The binder covered a largely hydrophobic surface on a Streptococcus protein, ribosomal RNA small subunit methyltransferase E, where an exposed strand edge ran beside a helix, flanked by loops and basic side chains. All structures and binding outcomes here were predictions from modeled complexes, not measurements.

Target sequence: MQQYFIKGQVENPVIIKDKDAVKHMFNVMRLTEDDQVVLVFEDGIKHLARVTDRENHVFEVIEDLADNVEMPVSVTIASGFPKGDKLELVTQKATELGAQAIWAFPADWSVVKWDGKKLAKKEDKLAKIALGAAEQSKRNRVPEVRLFEKKGGISIRIS

Starting binder, 89 residues: EEEIVFVFVVRYSKGDDKDKKDELYLFVEEFFEFFGDDGTKEQVLEIFEFAFELFGDDDDDDDDDEEIEARFYLFDNGEIIIFFELDDR

Computed backbone of the complex, before any changes:
């Protein structure tokens, strides 16, 4: 059964406005009326929902599922920017394994400089990877992905 | 504010030995014996092993002496932060 993370608080009926979710639901999975999915809102609860209006993307929430797969321990992976595209792999696998956050920062001696606009674009791409991995792993939460311009941005936690 | 309860530091190289992994396993065992969360231990260990192996397996062949530093910070609220940083020696 497909799972989707939906921004906002749970409502009933639910109208799905997220274009990526709509495309996956109705163009890729080809859902029709009475087909079921799991919707997870910002409450972290898995809501079993049924399509009631395919054209207007309307769902009825029919049941709250009790399963919570989140660890009681919060694990953050923070890494110097690895070479190549390893950060995408780290994001995907850390999400599958249950990490709550993935952070990355430039090494003190790194020659690679990232401006804020380029960093935000890369962060958005990694956030989408985390979202997809969390949906496939049936998580109750999508981990935070955060890229820092400077290592010092992290030191607030480790001072 | 949260406070640091434990800090564990390990340095290892690409393809590095079982002794460094055994130190990590001992740290994880000691941590969960202290905090008593048997259901989470294996999941946390999987994250640690994955990160340990991934950052130790660098595709760049022009620097065979690269060393990874992993710093594990445990906070009194149950939060764990793991830093991986390449230490080019």
């Amino acid at each position: 059964m497909q799972q989707y993370f939906i921004k906002g608080q749970v409502e009933n009926p639910v109208i799905i406005k997220d274009k990526d979710a709509v495309k996956h639901m109705f163009n890729v999975m080809r859902l029709t009326e009475d087909d079921q999915v799991v919707l997870v809102f910002e409450d972290g609860i898995k809501h079993l929902a049924r399509v009631t209006d395919r054209e207007n993307h309307v769902f009825e929430v029919i049941e709250d599922l009790a399963d919570n797969v989140e660890m009681p321990v919060s694990v953050t992976i923070a890494s110097g920017f690895p070479k190549g595209d390893k950060l995408e792999l780290v994001t995907q696998k850390a999400t599958e394994l249950g990490a709550q956050a993935i952070w990355a920062f430039p090494a003190d001696w790194s020659v690679v400089k990232w401006d804020g606009k380029k960093l935000a674009k890369k962060e958005d791409k990694l956030a989408k990877i985390a979202l997809g991995a969390a949906e496939q792993s049936k998580r109750n939460r999508v981990p935070e992905v955060r890229l820092f311009e400077k290592k010092g941005g992290i030191s607030i936690r480790i001072s | 504010e949260e406070e640091i309860v434990f800090v564990f530091v390990v340095r290892y190289s690409k393809g590095d030995d079982k002794d460094k992994k055994d130190e990590l396993y001992l740290f994880v065992e000691e941590f969960f014996e202290f905090f008593g969360d048997d259901g989470t231990k294996e999941q946390v260990l999987e994250i640690f092993e994955f990160a340990f192996e991934l950052f130790g397996d660098d595709d760049d062949d022009d620097d065979d002496d690269e060393e990874i530093e992993a710093r594990f910070y445990l906070f009194d609220n149950g939060e764990i932060i793991i830093f991986f940083e390449l230490d080019d020696r």

The binder's third strand paired with target residues S74 to G80, while its second helix lay against the target helix bearing V90 and L97. Each step was compared with the incumbent, the best design up to that point.

The first step combined E to L at position 2, L to G at 54, Y to M at 73 and F to D at 84. The predicted verdict was destabilizing. The variant could not be placed reliably on the target, so its contacts were unknown. Binder L54 had touched target V90, and binder F84 had rested on target I77. Glycine in a helix and a charge at a greasy site were both plausible liabilities, but neither was tested alone.

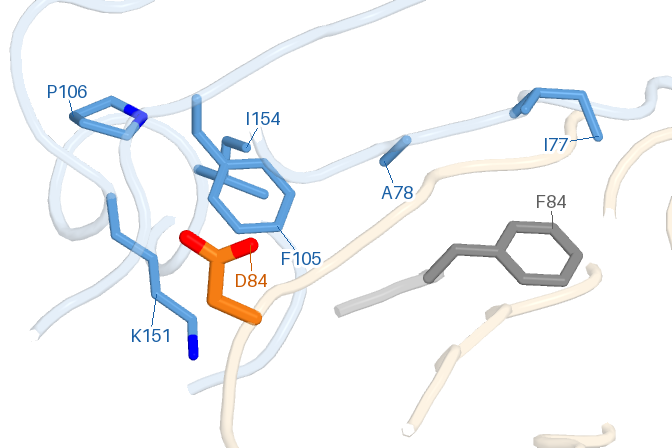
F to D at position 84, laid onto the earlier pose near target I77, A78 and F105, with the old side chain gray, the new one orange and target residues blue. These views use one predicted model apiece and draw its polar contacts as dashes; the description keeps to bonds found in a majority of the models.

Next came D to E at position 60, Y to F at 73 and I to L at 80, which together were predicted to hurt binding. The binder's loop residue 60 lost its salt bridge to target K83. Binder F73 still touched target I158, while L80 kept the strand pairing but lost target V73. The binder helix also shed hydrophobic contacts, leaving no single culprit.

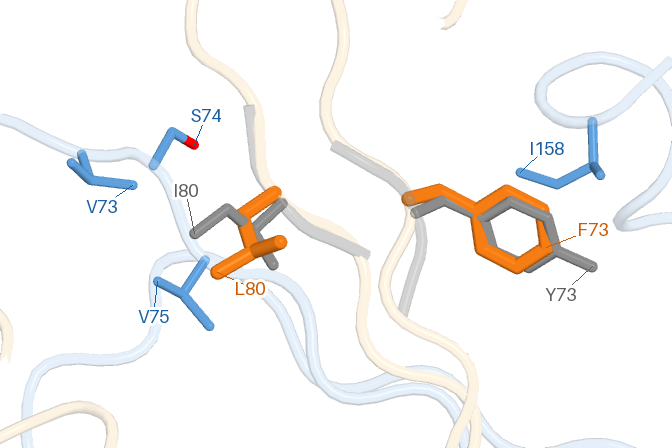
I to L at position 80 and Y to F at 73, with target V73, S74, V75 and I158.

Changing E to S at position 85 loosened the modeled grip. This glutamate on the binder's pairing strand had formed a salt bridge with target K151, while serine made no lasting contact. The attraction apparently outweighed any repulsion from nearby target D108.

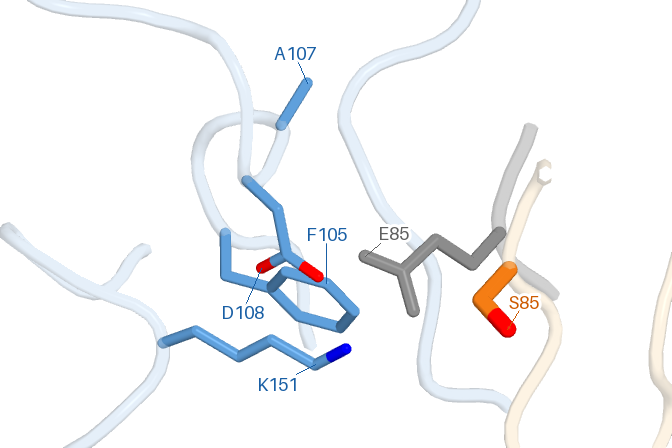
E to S at position 85, with target F105, A107, D108 and K151.

For V to G at position 44, the computed verdict was destabilizing. The valine had only grazed target M71 and V75, and glycine just brushed M71. Neighboring binder I47 also lost V75. Since glycine favors flexibility, the cost may have come from a less steady binder helix.

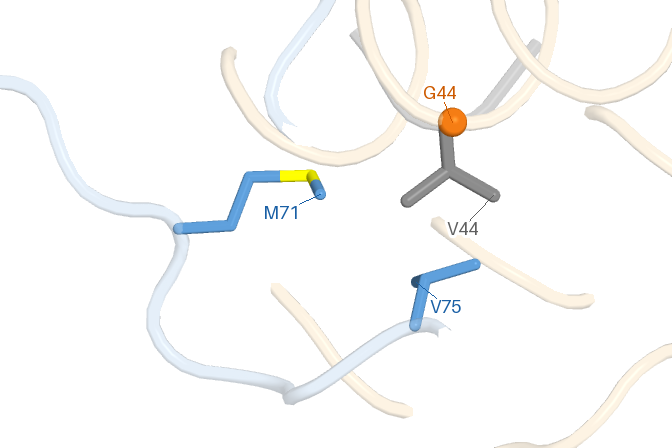
V to G at position 44, with target M71 and V75.

The edit L to I at position 54 was predicted to help binding, and it gave a new incumbent. Near the end of the binder helix, leucine had touched target V90. Isoleucine also reached target L89 and K86, and its backbone hydrogen-bonded to K86. Branching closer to the backbone seemed to fit this part of the target helix better.

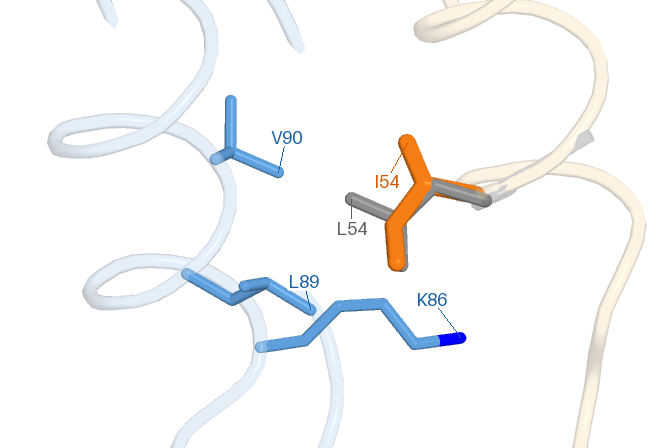
L to I at position 54, with target K86, L89 and V90.

The binder was then altered by F to A at position 55, D to N at 60 and E to R at 79. Its predicted grip loosened sharply. Binder F55 had spanned target I77, S79 and V90, bridging strand and helix, and alanine held none of them. Salt bridges from binder position 60 to target K83 and from 79 to target R157 vanished too. An unfilled hydrophobic space was a likely cost, though the edits were not separated.

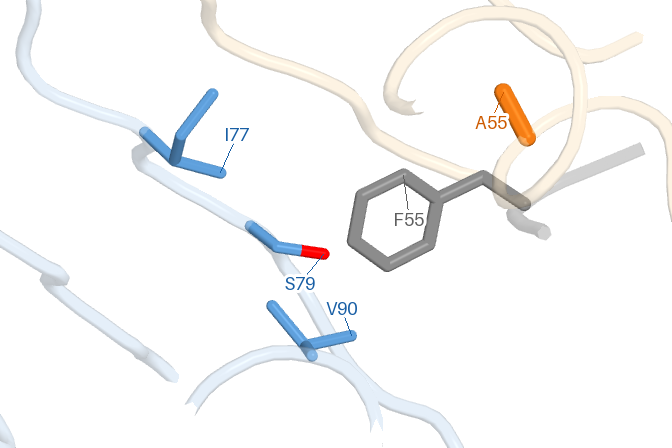
F to A at position 55, with target I77, S79 and V90.

For Q to R at position 43, the predicted verdict was neutral, so the incumbent stayed. Both side chains lay against target M71 from the binder helix. Arginine traded a hydrogen bond to the backbone of target L97 for one to that of V69, apparently an even exchange.

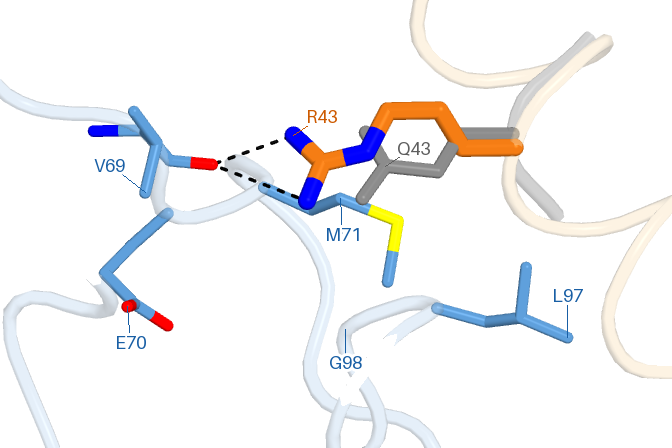
Q to R at position 43, with target V69, E70, M71, L97 and G98.

The following step brought E to R at position 2, F to V at 55 and D to H at 59. It hurt modeled binding severely. Binder R2 replaced a salt bridge to target R157 with hydrogen bonds to the backbone of R157 and I158, while position 59 stayed unengaged. Valine at 55, like alanine, lost the phenylalanine's contacts, strengthening the suspicion that this site needed bulk.

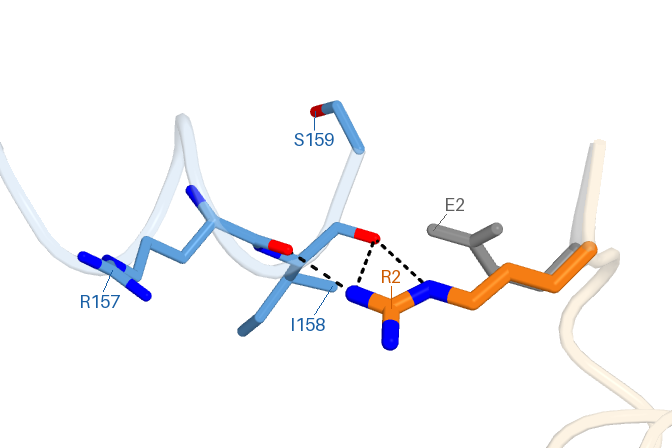
E to R at position 2, with target R157, I158 and S159.

With I to V at position 47, F to L at 55, I to V at 82 and L to Q at 86, the computed grip loosened. The shorter binder V47 kept target I77 and L97 but lost V75 and G98. Binder L55 retained target S79 and V90 but lost I77. On the binder strand, V82 preserved the pairing and Q86 merely grazed target W109. Trimming several hydrophobic side chains probably left the interface underfilled.

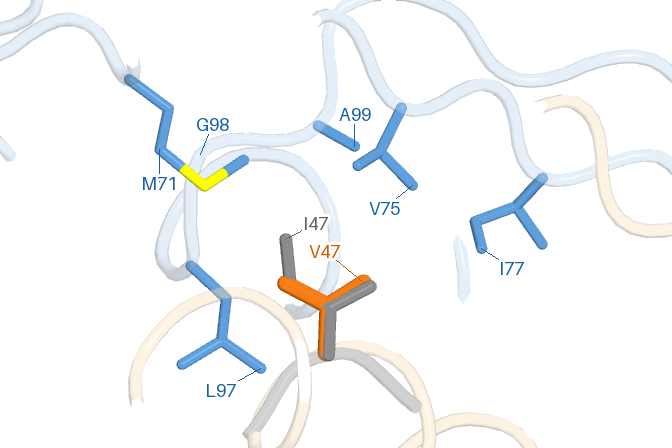
I to V at position 47, with target V75, I77, L97 and G98.

The combination of E to D at position 46, D to E at 58 and F to L at 83 was neutral in the prediction and was not kept. Binder position 46 still only skimmed target L97. The longer E58 formed a salt bridge with target K86, while binder L83 kept target A78 and F105 but gave up I154 and I158. Gain and loss may have canceled.

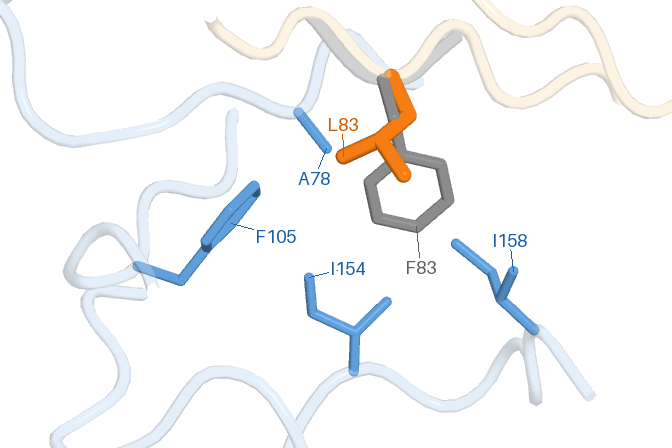
F to L at position 83, with target A78, F105, I154 and I158.

Then I to L at position 80 returned alone. It helped predicted binding and joined the incumbent. The residue's own contacts did not explain why, since it still paired with target S74 and T76 and touched V75. Nearby packing shifted, with binder I47 reaching target A99 and F55 reaching P82, while other contacts lapsed. Its earlier showing may have reflected its companion edits or the different background.

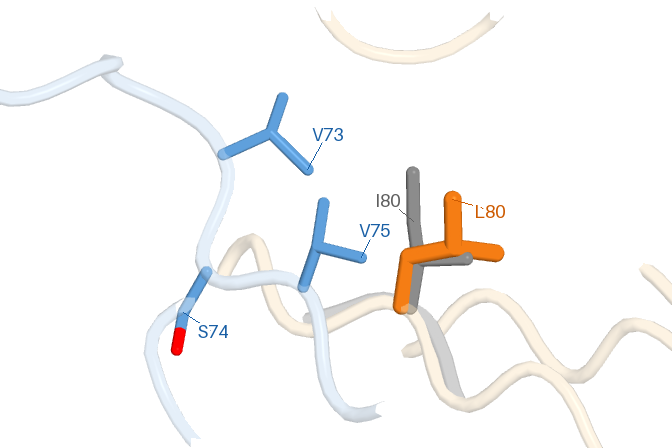
I to L at position 80, with target V73, S74 and V75.

The binder next received Q to R at position 43, E to R at 79, F to L at 83 and L to F at 86. Its modeled grip tightened, and all four were carried forward. Binder R43 and R79 hydrogen-bonded to the backbone of target V69 and R157, respectively, while L83 let go of target I154. Binder F86 settled against target G80 and P82, where leucine had made no stable contact. That ring plausibly extended the interface, but no variant isolated it.

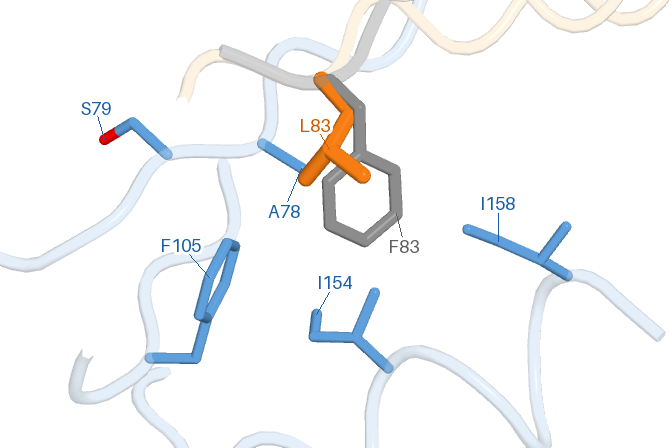
F to L at position 83, with target A78, S79, F105, I154 and I158.

For D to S at position 58, the computed verdict was neutral, and the incumbent stood. Neither side chain held the target from this binder loop, so there was seemingly little to lose.

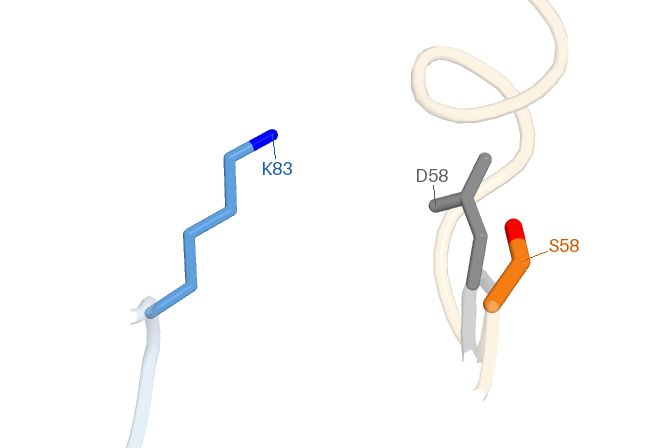
D to S at position 58, with target K83.

Combining D to S at position 58 with D to E at 61 and E to I at 66 made no real difference to predicted binding, and the edits were dropped. None of these binder loop positions engaged the target consistently before or after, which probably explained their tolerance.

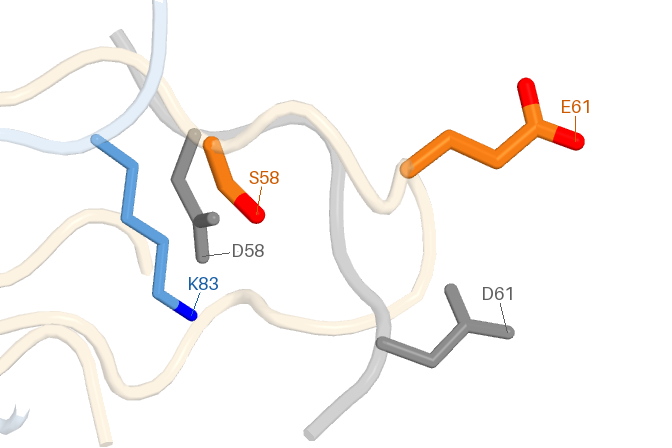
D to S at position 58 and D to E at 61, with target K83.

With G to F at position 36, E to K at 46 and I to L at 47, the predicted grip tightened, giving a new incumbent. Binder F36 reached from a loop to target V73, which glycine had not engaged. Binder K46 lay on target L97, as glutamate had. Binder L47 kept target V75, I77 and L97, and exchanged G98 for A94 and A99. Fuller hydrophobic packing may have outweighed several lost hydrogen bonds, though credit belonged to the group.

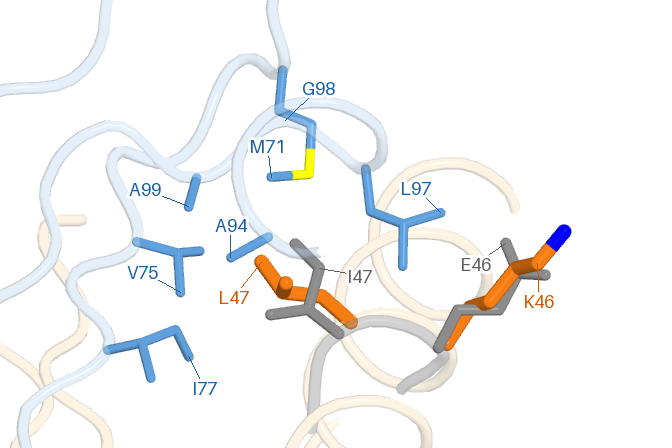
I to L at position 47 and E to K at 46, with target V75, I77, A94, L97 and A99.

For F to H at position 36, the predicted verdict was destabilizing, so phenylalanine stayed. The more polar histidine lost the contact with target V73, suggesting that this spot favored a nonpolar ring.

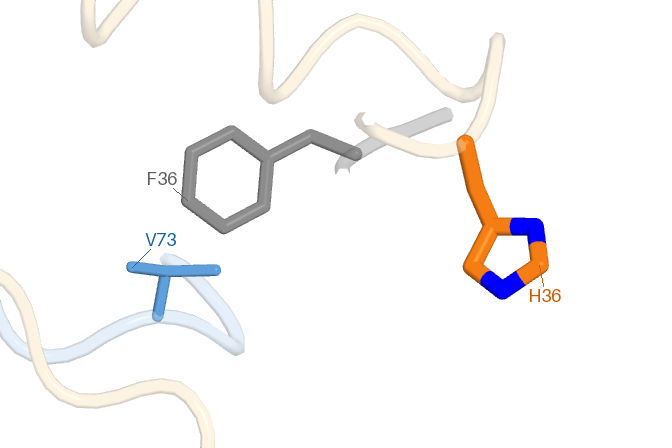
F to H at position 36, with target V73.

The best design overall was that incumbent, predicted to bind far better than the start, with a confidently modeled interface. It carried F36, R43, K46, L47, I54, R79, L80, L83 and F86.

Final binder: EEEIVFVFVVRYSKGDDKDKKDELYLFVEEFFEFFFDDGTKERVLKLFEFAFEIFGDDDDDDDDDEEIEARFYLFDNGRLIILFEFDDR

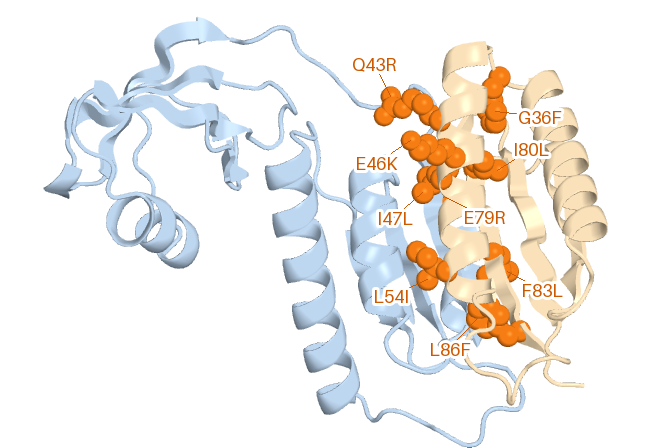
The final complex, with the target pale blue, the binder pale orange and side chains that differ from the start as orange spheres.

For this target, the predictions favored a binder strand whose hydrophobic residues 80, 82 and 84 paired backbone to backbone with target S74 to G80, alongside a helix filling the space between the target's strand and helix. They favored leucine at binder position 80, isoleucine at 54 against target L89 and V90, and phenylalanine at 36 against target V73. With less certainty, because the edits came in groups, they favored leucine at 47 and phenylalanine at 55 and 86. At the rim, they favored an acid at binder position 85 facing target K151, while loop positions 58, 61 and 66 tolerated the changes tried. They disfavored glycine in the contact helix, histidine at 36 and loss of the acid at 85, and every variant that shrank position 55 was predicted to bind less well.